The target is an mRNA interferase from Curtobacterium sp. Leaf261.

Target sequence: MVIRRGDVHWARLTQTDGLVKRRPVLVVQADRFNRSRIGSVLVVPLTSNTAAGEYPGNVFVPSSVSGLARDSVVTTPEVRSLQRHEVDERIAELPLSLVRDVDRGLRLVLGL

Starting minibinder: MSAVEEFAEAIQSGKGSKSELRRRLRSLVRSGELSVNNPDDLTVFIQFAQKYRLPNLSRFLSDDDQ

Folding the sequences together gives this model.
């Protein structure tokens, strides 16, 4: 399976209660690392709670763009590391304009 | 494998002390092998900031330049 920055995948995420849920995530890891032997992938979960789009640095994604059933929001503060085997099938490739918005939100989160 | 890729792997695997990884990060930035202005390098800055819970990476990077 090819993992590329800017793609939306299903993934298995461990929640705070220890339960694993299948959720959509955006790959934010640069492709030079995706092509490397590094065993993990940086991702940001998407939520169907579109009110989250009001939070600075979060990015609204229409369902027509994500390939998901509902409009969603990329929640940049929730960036996390997954093992490659926890990343499942690709759903869509986001437009570069939205990927740039996510990069800007991640910079805000980091204080850059 | 590049120095940047080796550094990213060390962060993920937990190899090396925090102070060693901090010095390596700053060295890579000083040499230009990593840049805060390069979107492709953002992966490395995220990984480091998350592992060590740094709330402002810009301030952290600038403190050693004095």
């Amino acid at each position: 399976m090819v993992i590329r920055r800017g793609d939306v995948h299903w993934a298995r995420l461990t929640q705070t209660d220890g339960l694993v849920k299948r959720r959509p995530v955006l790959v934010v890891q640069a492709d030079r690392f995706n092509r490397s032997r590094i065993g993990s992938v940086l991702v940001v979960p998407l939520t169907s709670n579109t009110a989250a789009g009001e939070y600075p640095g979060n990015v609204f994604v229409p369902s027509s763009v994500s390939g998901l059933a509902r409009d969603s929001v990329v929640t940049t503060p929730e960036v996390r590391s997954l093992q490659r085997h926890e990343v499942d099938e690709r759903i869509a490739e986001l437009p570069l304009s939205l990927v740039r918005d996510v990069d800007r939100g991640l910079r805000l989160v980091l204080g850059l | 494998m590049s120095a940047v890729e080796e550094f990213a792997e060390a962060i993920q695997s937990g190899k090396g002390s925090k102070s060693e990884l901090r010095r390596r990060l700053r060295s890579l930035v000083r040499s230009g092998e990593l840049s805060v202005n390069n979107p492709d390098d953002l992966t490395v800055f995220i990984q480091f900031a998350q592992k060590y819970r740094l709330p402002n990476l810009s301030r952290f990077l600038s403190d050693d330049d004095q």

All structures and binding changes here are computed predictions, and none has been confirmed by measurement.

Problem: Does the starting design's predicted binding survive E5D intact?

Solution: Yes, and it is predicted to improve greatly. In the binder's first helix, Glu5 packs against the target's Phe33, whereas the shorter Asp5 forms a salt bridge with the target's Arg32. Pairing an acid with a positive charge plausibly suits this spot better than resting it on an aromatic ring, though contacts also shift elsewhere. This variant becomes the reference, the best design so far.

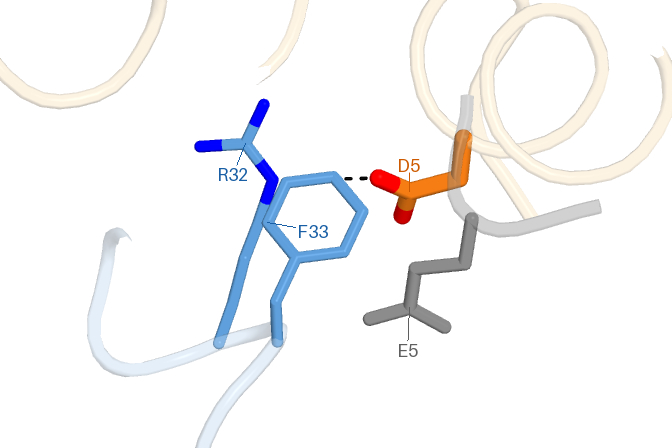
E5D beside the target's Arg32 and Phe33, with the old side chain in gray, the new one in orange and target residues in blue. Here and below, any dashes link polar atoms that lie close in one sampled model; only those that persist from model to model count as bonds in the text.

Problem: Does N37D hurt or help predicted binding?

Solution: Neither, by the prediction. The binder's loop residue Asn37 only grazes the target's Arg107. Asp37 makes a hydrogen bond to that arginine involving the backbone, but no salt bridge, which may be why the added charge brings little. The reference stays.

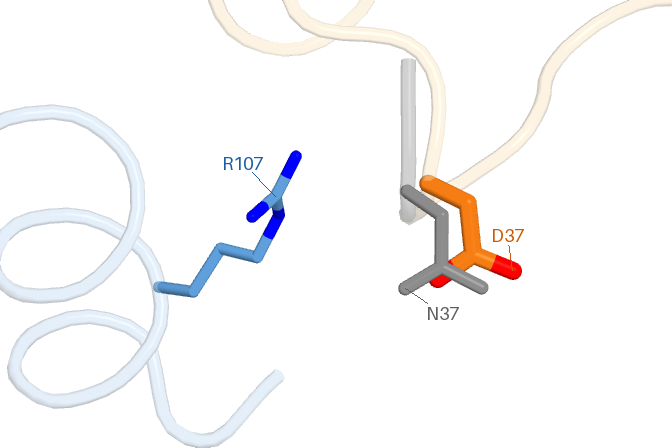
N37D beside the target's Arg107.

Problem: Should the N37D+L54V variant be expected to bind worse than the reference?

Solution: No, it is expected to bind better. Asp37 just brushes the target's Arg107, and loop position 54 has no steady target contact as leucine or valine. Farther along, the binder's Leu57 gains packing on the target's Leu110 as Asn56 loses it, and Ser58 gains hydrogen bonds to the backbone of the target's Gly111.

Since N37D alone changes little, L54V seems to matter, by itself or with Asp37, perhaps by repositioning the following helix. Both mutations carry forward.

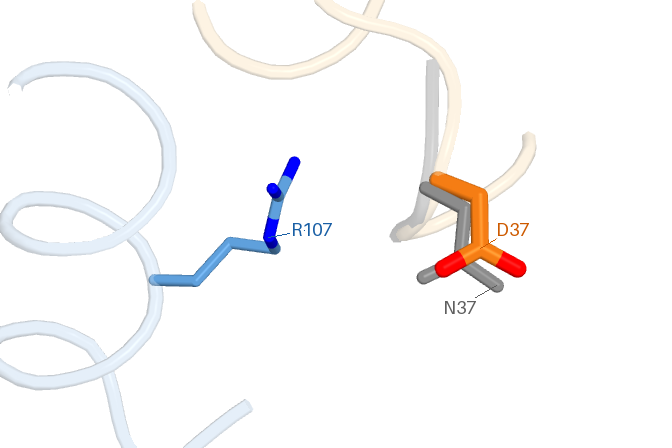
N37D in the N37D+L54V variant, beside the target's Arg107.

Problem: Does I46L strengthen the binder's modelled hold on the target?

Solution: No, modelled binding gets weaker. Ile46, in the binder's third helix, fills a hydrophobic patch formed by the target's Leu42, Val79, Leu106 and Leu110. Leu46 keeps the leucine contacts but loses Val79. The two side chains are equally large and branch at different points, so shape is the likely issue. Ile46 stays.

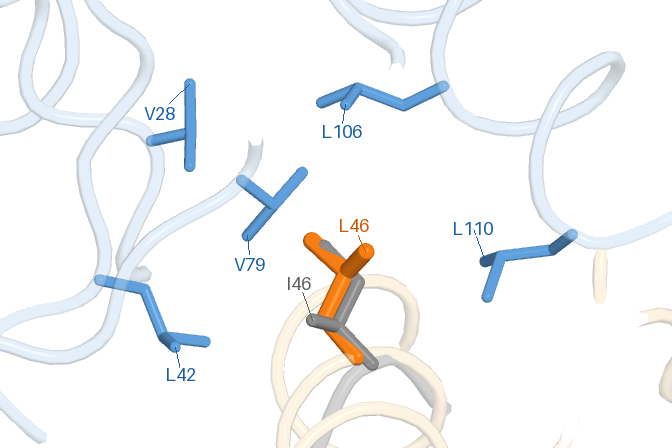
I46L among the target's Val28, Leu42, Val79, Leu106 and Leu110.

Problem: Would the Q50A variant be predicted to outcompete the reference for the target?

Solution: No, it is predicted to lose by a wide margin. Gln50, a turn along from the binder's Ile46, hydrogen bonds to the backbone of the target's Val79. Alanine has neither the reach nor the polar group for this and makes no steady contact. The binder's Val36, Pro39 and Asp40 also lose packing, suggesting that the bond helps seat the wider interface. Gln50 stays.

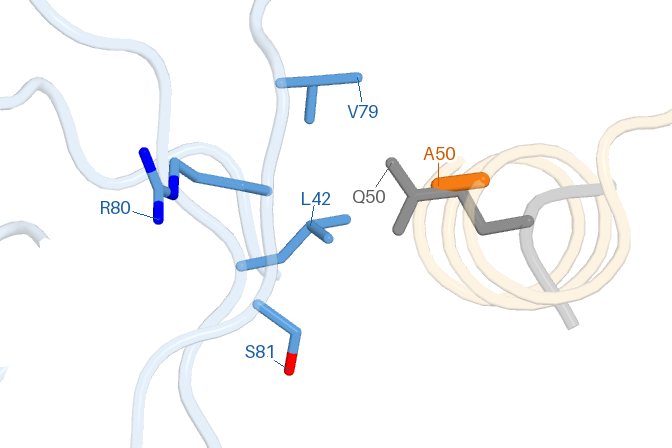
Q50A near the target's Leu42, Val79, Arg80 and Ser81.

Problem: Does predicted binding come through L42D+S58I intact?

Solution: No, it weakens sharply in the prediction, and no reliable bound arrangement emerges. In the reference, the binder's Leu42 packs on the target's Asp103, and Ser58 hydrogen bonds to the target's Gly111. Aspartate could put like charges together, while isoleucine lacks serine's hydroxyl. Either could be responsible, and neither is kept.

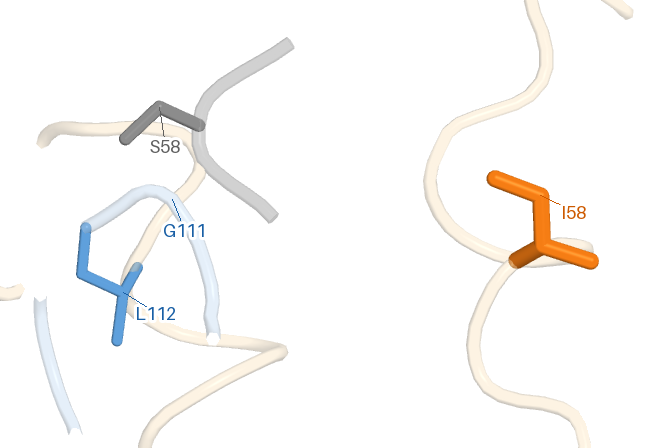
S58I overlaid on the reference's pose, near the target's Gly111 and Leu112.

Problem: Is V4I+F45H predicted to hurt or help binding?

Solution: It is predicted to hurt badly, leaving the binder's placement uncertain. In the reference, the binder's Val4 hardly reaches the target's Arg32, while Phe45 packs on the target's Leu112. A polar histidine may be a poor partner for that leucine, but the bulkier Ile4 could also contribute. The reference stands.

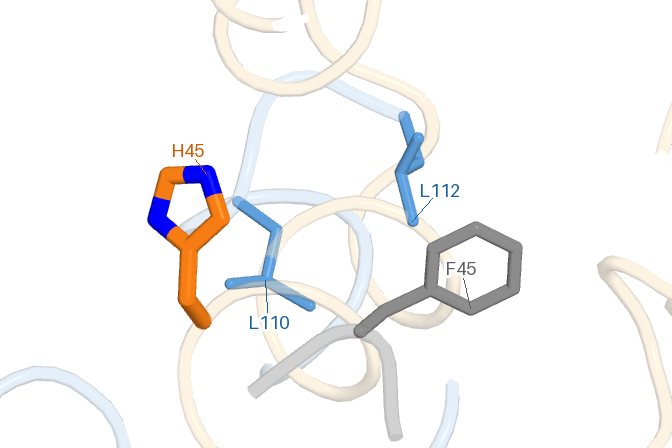
F45H overlaid on the reference's pose, near the target's Leu110 and Leu112.

Problem: Should the V36A variant bind worse than the reference, according to the prediction?

Solution: No, it is predicted to bind better. This binder loop position packs on the target's Leu112 as either valine or alanine, and the binder's Thr43 now also packs on the target's Gln29. A methyl group is apparently enough here, and the smaller residue may let the neighboring helix settle more comfortably. This variant is the new reference.

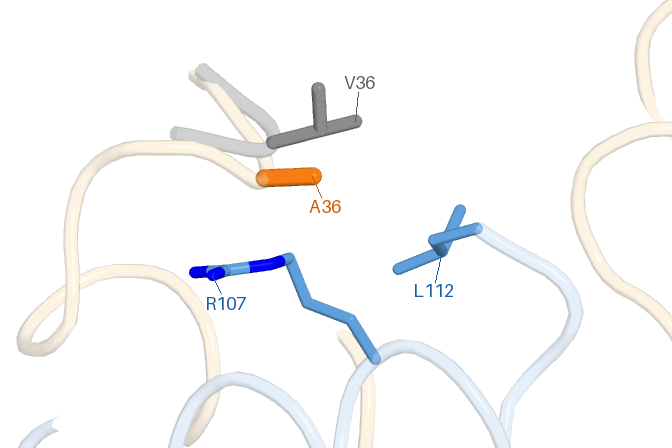
V36A beside the target's Arg107 and Leu112.

Problem: Does I46L+Q47M tighten the binder's predicted grip?

Solution: No, predicted binding gets much weaker. The binder's Gln47 only skims the target, and Met47 adds packing on the target's Phe33. However, Leu46 loses the target's Leu42 and Val79, and the binder's Gln50 loses its hydrogen bond to Val79. The trouble near Val79 echoes I46L alone, though methionine's share is unknown. Both mutations are dropped.

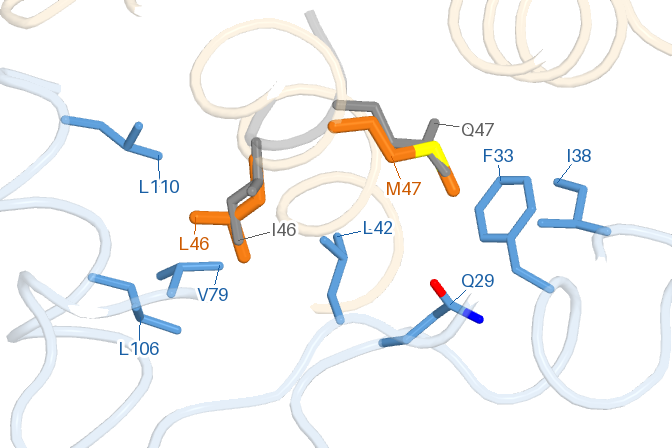
I46L+Q47M among the target's Gln29, Phe33, Ile38, Leu42, Val79, Leu106 and Leu110.

Problem: Would the Q47M+Q50A variant outcompete the reference in the models?

Solution: No, it is predicted to fall far behind. Met47 again packs on the target's Phe33, while Ala50 gives up the hydrogen bond to the target's Val79. The result resembles Q50A alone, suggesting that this extra hydrophobic contact cannot replace the polar anchor. The reference is unchanged.

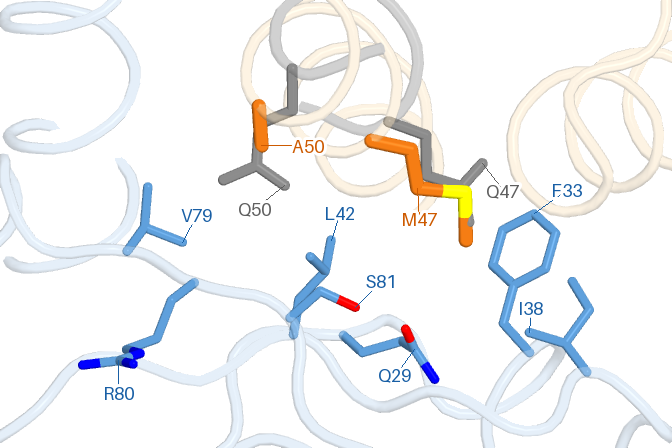
Q47M+Q50A among the target's Gln29, Phe33, Ile38, Leu42, Val79, Arg80 and Ser81.

Problem: Does modelled binding survive P39T intact?

Solution: No, modelled binding drops steeply, with no trustworthy pose for the complex. Pro39 sits at the start of the binder's third helix and packs on the target's Asp103. Proline restricts the backbone and suits a helix's first turn, so threonine may both alter that contact and loosen the helix bearing much of the interface. Pro39 stays.

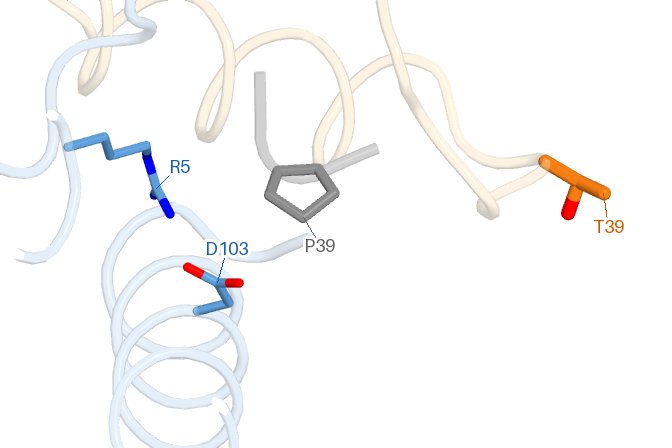
P39T overlaid on the reference's pose, near the target's Arg5 and Asp103.

Problem: Does Q12F+L42I hurt or help binding in the prediction?

Solution: It hurts predicted binding a great deal. In the binder's first helix, Phe12 keeps glutamine's packing on the target's Ile38 and adds Phe33. The binder's Ile42 touches the target's Asp103 and Leu106, as leucine does. Pro39 loses its contact with Asp103, but otherwise the contacts do little to explain the drop, and neither mutation can be singled out. Both are discarded.

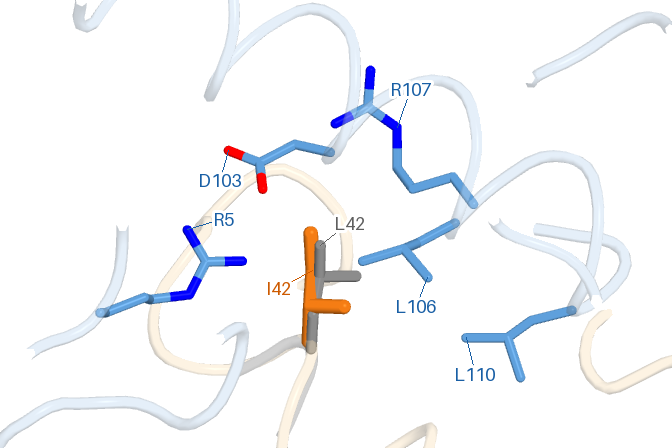
L42I among the target's Arg5, Asp103, Leu106, Arg107 and Leu110.

Problem: Is the R59K+D64P variant expected to bind worse than the reference?

Solution: No, it is expected to bind about the same. Position 59, in the binder's fourth helix, and position 64, in its tail, make no steady target contact before or after. That probably explains why even a lost charge and an added proline are tolerated. The reference stays.

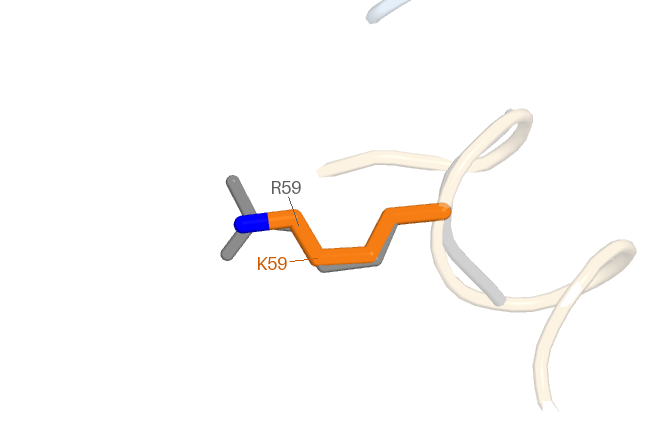
R59K, with no target residue close enough to be drawn.

Problem: Does A36S+Q50L strengthen the binder's computed hold on the target?

Solution: No, computed binding gets far weaker, and the bound position is unresolved. Serine puts a polar group where the binder's Ala36 packs on the target's Leu112. Leucine, like alanine earlier, cannot make Gln50's side-chain hydrogen bond to the target's Val79. Both are plausible liabilities, and neither mutation carries forward.

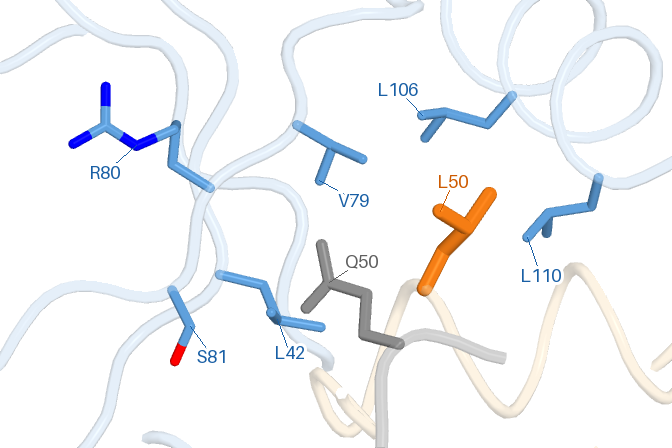
Q50L overlaid on the reference's pose, near the target's Leu42, Val79, Arg80, Ser81, Leu106 and Leu110.

Problem: Would the F45V+I46L variant be expected to outcompete the reference?

Solution: No, it is expected to lose. The smaller Val45 packs on the target's Leu110 in place of Leu112, and Leu46 again misses the target's Leu42 and Val79. The binder's Asp37 gains a salt bridge to the target's Arg107, but its Asp41 loses one to Arg32. I46L already fares worse alone, so valine's own effect is unclear. The reference holds.

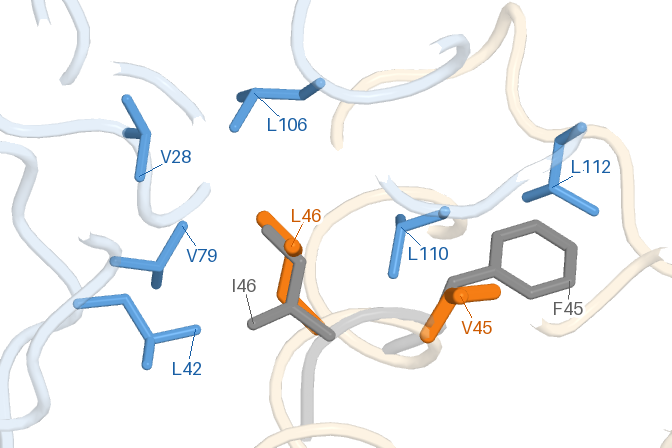
F45V+I46L among the target's Val28, Leu42, Val79, Leu106, Leu110 and Leu112.

Problem: Does predicted binding survive Q50A+S58A intact?

Solution: No, predicted binding weakens greatly. Ala50 again loses the hydrogen bond to the target's Val79. Ala58 keeps the backbone-to-backbone bond with the target's Gly111 but loses the one made by serine's hydroxyl. Q50A alone causes a large drop, so this says little about the hydroxyl's worth. Neither mutation is kept.

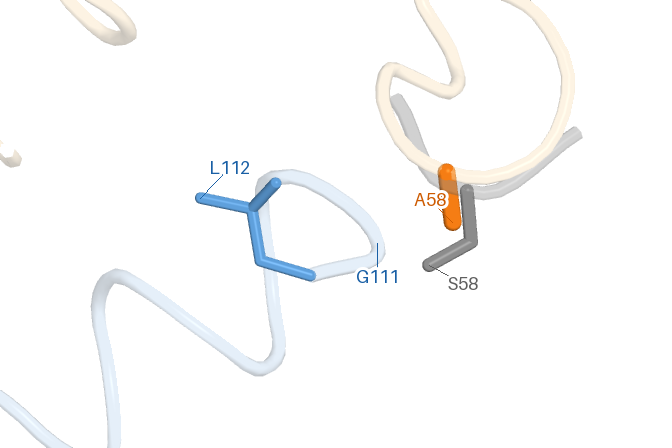
S58A beside the target's Gly111 and Leu112.

The best design overall combines E5D+V36A+N37D+L54V. It is predicted to bind far better than the start, with a confidently modelled interface.

Final sequence: MSAVDEFAEAIQSGKGSKSELRRRLRSLVRSGELSADNPDDLTVFIQFAQKYRVPNLSRFLSDDDQ

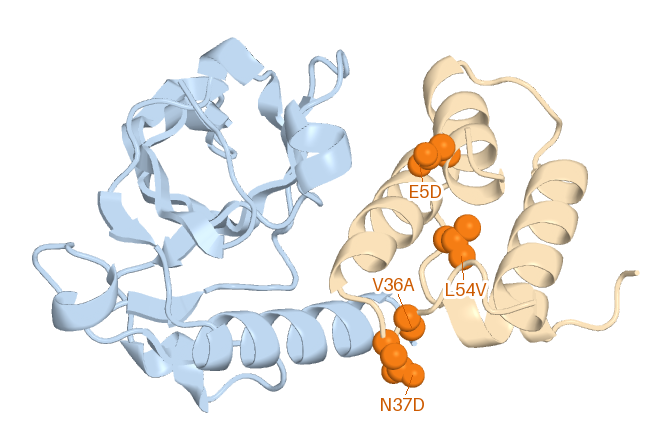
The whole final complex, with the target in pale blue, the binder in pale orange and the side chains that differ from the start as orange spheres.

The predictions favor a binder whose third helix carries the interface. They favor isoleucine at 46, fitted against the target's Leu42, Val79, Leu106 and Leu110, and glutamine at 50, reaching the backbone of Val79. Proline at 39 belongs against the target's Asp103, a contact lost in every weaker variant that still has a reliable pose. The same helix places Leu42 on the target's Asp103 and Leu106, Thr43 and Val44 on its Phe33, and Phe45 on its Leu112, though none of these binder residues is varied alone.

Around that core, the models prefer a short acid at binder position 5, joining Asp41 in pairing with the target's Arg32, and a small nonpolar residue at 36 against the target's Leu112. Valine at 54, alongside Asp37, seems to help indirectly, with the binder's Leu57 and Ser58 hydrogen bonding to the backbone of the target's Leu110 and Gly111.

The predictions argue against leucine at 46, losing the amide at 50 and replacing Pro39 with threonine. More tentatively, they discourage polar or charged residues at 36, 42 and 45. Extra hydrophobic packing on the target's Phe33 from binder positions 12 or 47 appears only in variants predicted to bind much worse, so an added contact is no guarantee of a better design.